The target is a ComF family protein from Curvibacter sp. RS43.

Target sequence: MNSCHAAVDYAYPWAQCIAEFKFQQEPGWARTFAALMLQNPKLQDCVSQSDWLLPMPLAPARLQERGYNQALVLAKQLAPAKVLTEGLLRLRHTPSQRELTKRQRQVNLRGALLANPQHLSALHGARLTLIDDVMTTGASLAAAAQALRAAGAQEVHACVFARTPDPTVERVDRQ

Starting minibinder sequence: MFETLEEIAEELVKQFGGDEEAYDNYFDGTLEANKDDEEAQEVLEELLEFAKEVFEEDRRRRRRRRRRR

Co-folded model of the target and the binder:
Amino acid sequence: MNSCHAAVDYAYPWAQCIAEFKFQQEPGWARTFAALMLQNPKLQDCVSQSDWLLPMPLAPARLQERGYNQALVLAKQLAPAKVLTEGLLRLRHTPSQRELTKRQRQVNLRGALLANPQHLSALHGARLTLIDDVMTTGASLAAAAQALRAAGAQEVHACVFARTPDPTVERVDRQ
Amino acid sequence: MFETLEEIAEELVKQFGGDEEAYDNYFDGTLEANKDDEEAQEVLEELLEFAKEVFEEDRRRRRRRRRRR
């Protein structure tokens, strides 16, 4: 991934605002979050230089539960003309006939992450920016960047509202 | 919006248009992106299986047209 930018830390007071955005059907937070992101020069430049903004896809179970994709709503507030709504997909396994006797319900499936075939010509050679509300480890963003580069993207960046420190990174200079 | 893996496979074959290197790069990189998710690997392998079938059917239709000329 070429770069990753965040406007705030995932901490008080933003953690509660994000919970309302994700879990309490308060999509109005997207306008406030986007405004804070665009006041940061690094995020503003990243969005401005992008060919497309790609919202991180929500797992199918989470989309069904929440009714909307937070990253999509956020991306539309940042630069609506640049949004590839379904640039990335998450696909859930459909049980086959030979799996009928197995447990069919898998509560925590995220779905397979892939670049949307309908957008391959737009993705090829492009400068792309992934949009999400929170980055924890960056593992999902790294996976998305890998899939987009496999589809022919030239550069993949990320802009998120909030980030947490990687729990495996230690601060050595504070000894 | 796709409803099935078969629809996705058809679009992939259409988009790559016989460019096997681009097709292989897409799938190899997409499988790598999902390497820590066994369920995702299964879905992607099934997708690859459908895409191979679509690709071979398109090739057979092209050969039948050429024989009639």

Every structure and every effect on binding described here comes from computation rather than experiment.

The first candidate, E39F/L47K, is predicted to impair binding. Both mutations lie in binder helix 3. E39 rests against target L109, whereas the larger F39 meets target H93, L100, Q104, V107 and N108. K47 gives up leucine's faint contact with target L114, and contacts near the binder's N terminus rearrange. Reaching more target residues is evidently not enough, although neither mutation can be blamed alone. The starting design remains the parent sequence.

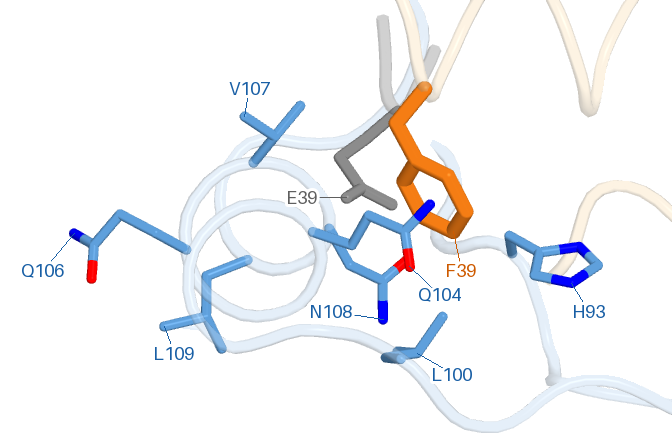
E39F near target H93, Q104, V107 and L109, with the old side chain in gray, the new one in orange and target residues in blue. Dashes in these pictures mark polar contacts in a single prediction; only those that persist from model to model count as bonds in the text.

With N34Y/A40R, computed binding goes down sharply. In the parent sequence, N34 of helix 2 hydrogen-bonds to the backbone of target L113, and A40 of helix 3 sits against the adjacent target A112. The candidate cannot be placed reliably on the target, so its contacts are unknown. Two bulky replacements may leave too little room for a close approach to this strand.

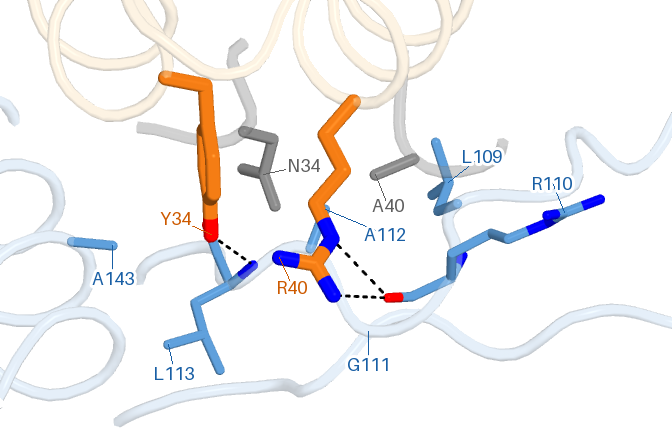
N34Y/A40R beside target G111, A112, L113 and A143.

For E11N/E32M/E42S, predicted affinity is much lower. In binder helix 1, N11 keeps glutamate's contact with target P117 and hydrogen-bonds to the backbone of target Q118. M32 lies against target Q146 as E32 did, and S42 loses only a marginal contact with target H93. These modest changes do not explain so large a drop. The mutations also remove three negative charges, which might matter at a site containing several arginines.

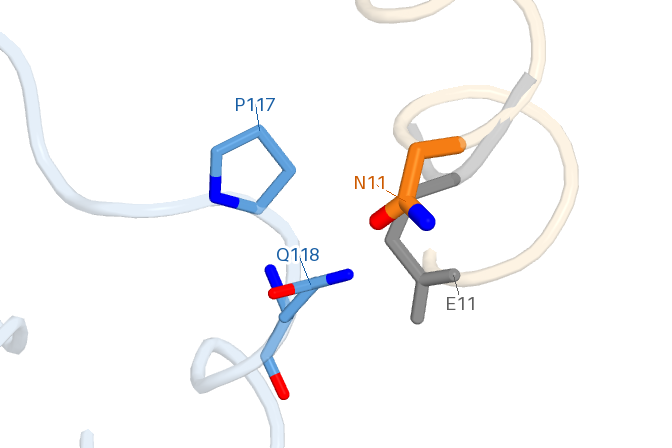
E11N beside target P117 and Q118.

The candidate L5V/L12K is predicted to be strongly deleterious. In helix 1 of the parent sequence, L5 grazes target L91 and L12 presses against target P117. No dependable bound arrangement emerges for the candidate. A proline ring offers a nonpolar surface, so the charge of lysine is a plausible liability, though its effect cannot be separated from that of L5V.

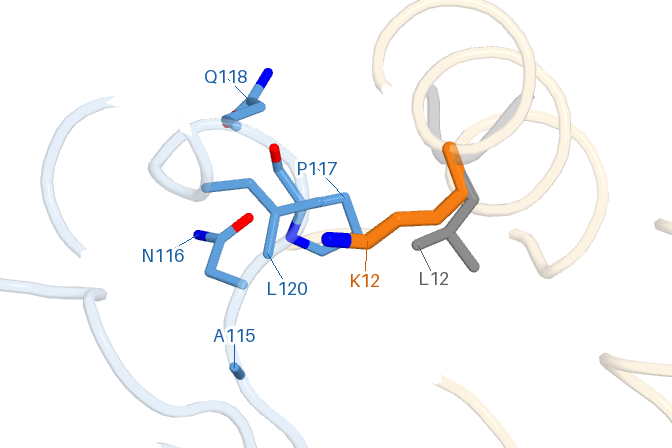
L12K, overlaid on the parent's pose, near target P117 and L120.

E11P/Y26F/A40V is predicted to diminish binding greatly. Y26, in binder helix 2, hydrogen-bonds to the backbone of target A115 and contacts target L120 and A151. F26 lacks the hydroxyl and the bond, and lies against target A150 and A151. P11 still meets target P117 and V40 still meets target A112, but the binder shifts: T30 leaves target L114, L44 leaves target A112, and the N terminus finds new partners. The missing bond, strain from a proline in a helix, and crowding by valine could each contribute.

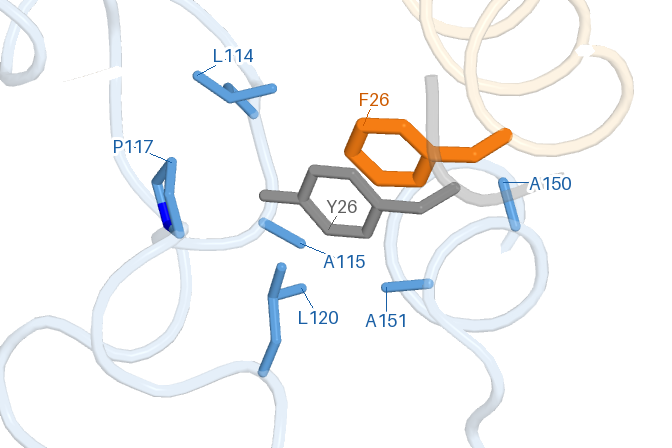
Y26F among target A115, L120, A150 and A151.

With F16I/G17E/V43L, computed binding goes up. In binder helix 3, V43 contacts target H93 and A112, while the longer L43 reaches target L91 instead. I16 retains little of phenylalanine's contact with target L120, and binder loop position 17 has no lasting contact before or after. The hydrophobic pairing of two leucines is a reasonable explanation, although it is not tested alone. All three mutations enter the parent sequence.

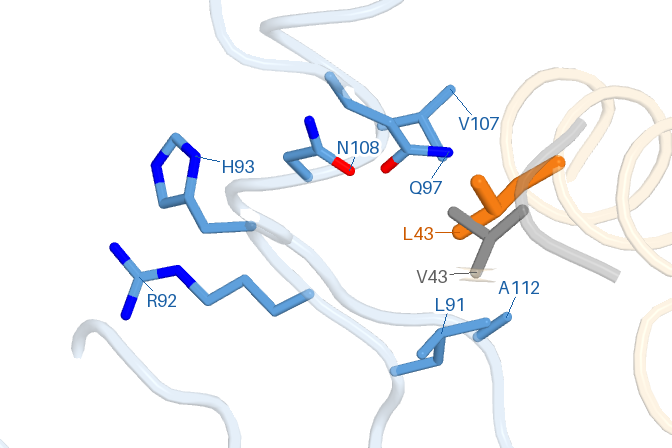
V43L near target L91, H93 and A112.

The candidate T4I/I16F/Y26F has lower predicted affinity than this new parent sequence. Restoring F16 recovers the contact with target L120, while I4 loses threonine's slight contact with target S96. F26 touches target L114 and A151 but again forfeits the hydrogen bond to target A115. Binder F2 also separates from target L89 and Q118, and binder A33 from target A143. These losses appear to outweigh any packing regained.

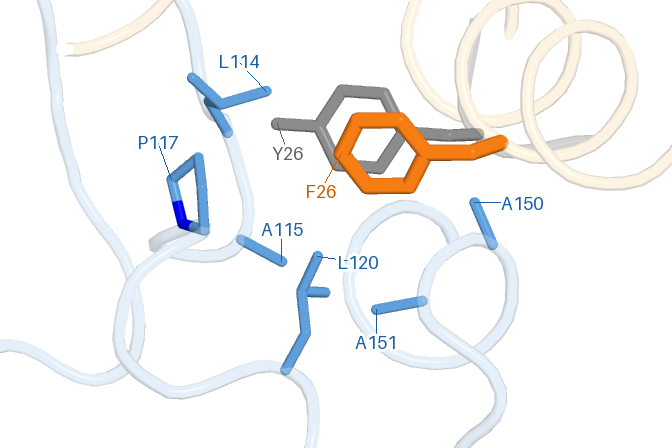
Y26F with target L114, A115, L120 and A151.

E11G/D24E/R67L is predicted to impair binding. Binder positions 24 and 67 make no persistent target contact in either form, which directs attention to position 11. Glutamate lies along target P117 and Q118, whereas glycine only brushes P117, and binder F2 loses target L89 as well. Even a charged side chain supplies packing through its methylene groups. Glycine removes that surface and may also loosen helix 1.

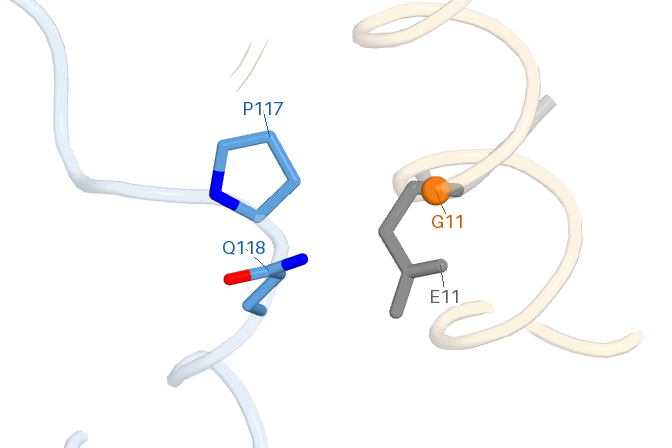
E11G next to target P117 and Q118.

For L12Y/A40G, computed binding goes down. Y12 keeps the contact with target P117 and extends to target L120, but binder Y26 loses L120, so one contact essentially replaces another. Without alanine's methyl group, G40 scarcely reaches target A112, although binder N34 now touches it. Either competition between the tyrosines or poorer packing at position 40 could account for the result.

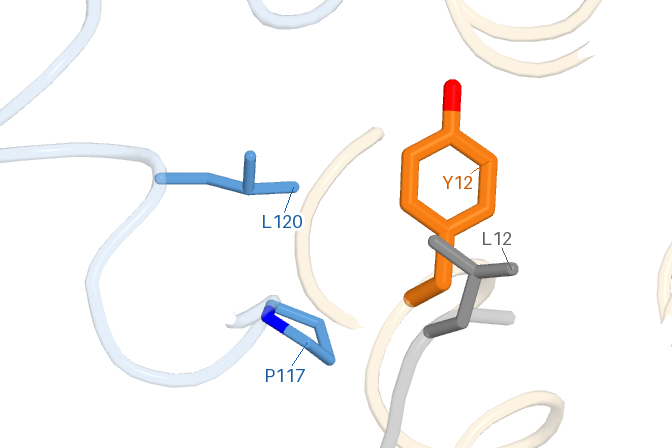
L12Y beside target P117 and L120.

The combination L12Y/Y26F is predicted to be highly deleterious. Y12 now contacts target L114, P117 and L120 and takes over the hydrogen bond to the target A115 backbone. F26 keeps only target A151, and binder A33 loses target A143. Supplying the bond from helix 1 apparently does not compensate, perhaps because the bond from Y26 also helps seat helix 2.

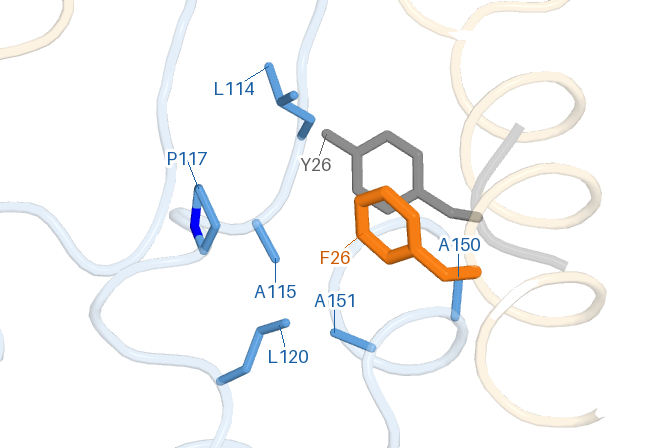
Y26F near target A115, P117, L120 and A151.

The candidate E3K/L43F is predicted to boost binding. Where L43 contacts only target L91, the broad ring of F43 spans target L91, R92, H93 and A112, covering the surfaces that valine and leucine reach separately. Binder E39 also picks up target L109. In the binder's N-terminal loop, K3 only skims target T94, just as E3 did. The aromatic ring is therefore the likelier cause, although the charge reversal may contribute. Both mutations are carried into the parent sequence.

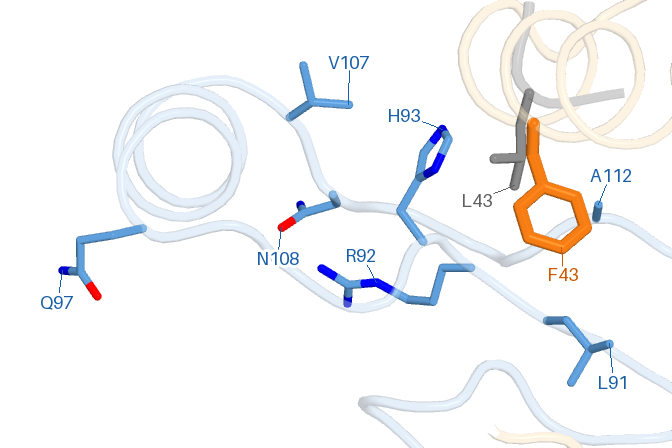
L43F among target L91, R92, H93 and A112.

With Y26L/N34I, predicted affinity is far lower. In the parent sequence, these two helix 2 residues hydrogen-bond to the target backbone, Y26 at A115 and N34 at L113. Leucine and isoleucine side chains can form neither bond, and modelling finds no trustworthy placement for the candidate. The polar backbone of this target strand probably needs partners that hydrophobic bulk cannot replace.

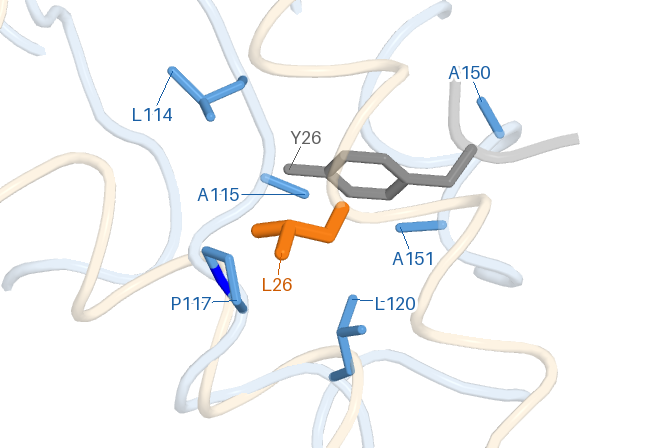
Y26L, superimposed on the parent's pose, near target A115, L120 and A151.

F2T/N34M/A40M is predicted to impair binding severely. In the parent sequence, F2 nestles against target L89, P117 and Q118, N34 bonds to target L113, and A40 fits against target A112. The candidate's position is too uncertain to assign contacts. Chemistry suggests three possible costs: threonine offers less surface than phenylalanine, M34 lacks the amide, and M40 may be too large for alanine's place.

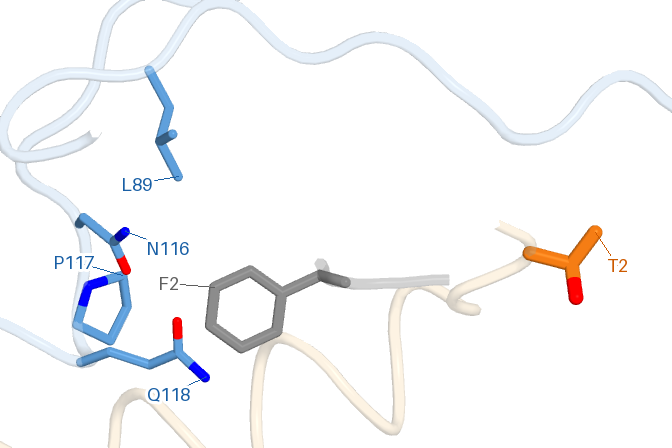
F2T, laid onto the parent's pose, beside target L89, P117 and Q118.

With E11A/N25V, computed binding goes down steeply. The short A11 makes only glancing contact with target P117 and Q118, and binder position 25 in helix 2 hardly meets target A150 as either asparagine or valine. Alanine favors helices, so lost packing or charge is a likelier problem at position 11 than flexibility. Valine, a poorer helix former, may add a cost, but the contacts alone do not explain the size of the drop.

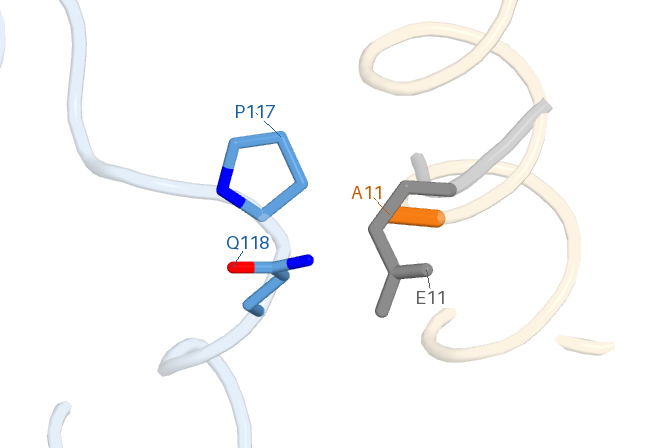
E11A alongside target P117 and Q118.

The candidate A33K/E42Q/L44E is predicted to diminish binding greatly. In the parent sequence, A33 tucks against A143, Q146 and A147 of a target helix, E42 forms a salt bridge with target R103, and L44 contacts target A112. The candidate yields no reliable complex. Lysine may crowd the target helix, glutamine lacks the charge for the salt bridge, and glutamate would put a charge against a nonpolar patch. The parent sequence is kept.

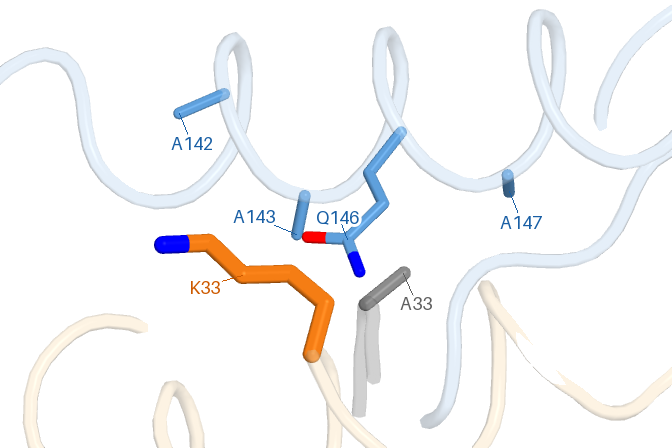
A33K near target A142, A143, Q146 and A147.

The best design overall thus carries E3K/F16I/G17E/V43F relative to the start. Its predicted affinity is higher than that of the starting design, and its interface is modelled with confidence.

Final sequence: MFKTLEEIAEELVKQIEGDEEAYDNYFDGTLEANKDDEEAQEFLEELLEFAKEVFEEDRRRRRRRRRRR

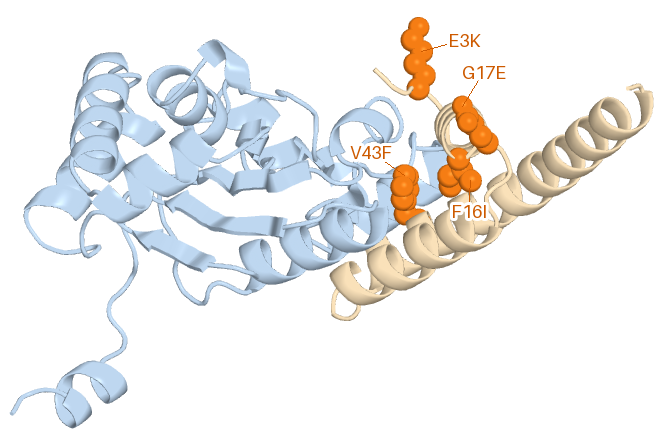
The final complex, with the target in pale blue, the binder in pale orange and the side chains of E3K/F16I/G17E/V43F as orange spheres.

The predictions favor a binder that combines hydrogen bonds with close packing along the target strand from A112 to A115. Binder Y26 and N34 supply the bonds to the target backbone, while T30, A40 and L44 supply packing. Binder position 43 favors a large hydrophobic side chain, with phenylalanine covering target L91 through H93 as well as A112. Alanine appears to suit the close approaches at binder positions 33 and 40. Binder F2, E11 and L12 surround target P117 with aromatic, acidic and aliphatic side chains, and binder E42 offers a negative charge to target R103.

The predictions disfavor candidates that remove the polar groups at binder positions 26 and 34, replace E11, enlarge A33, move away from alanine at 40, or put charges in place of L12 and L44. Because every candidate combines mutations, these preferences are inferences, best supported at positions 11, 26, 34 and 40, where several different replacements all accompany lower predicted affinity.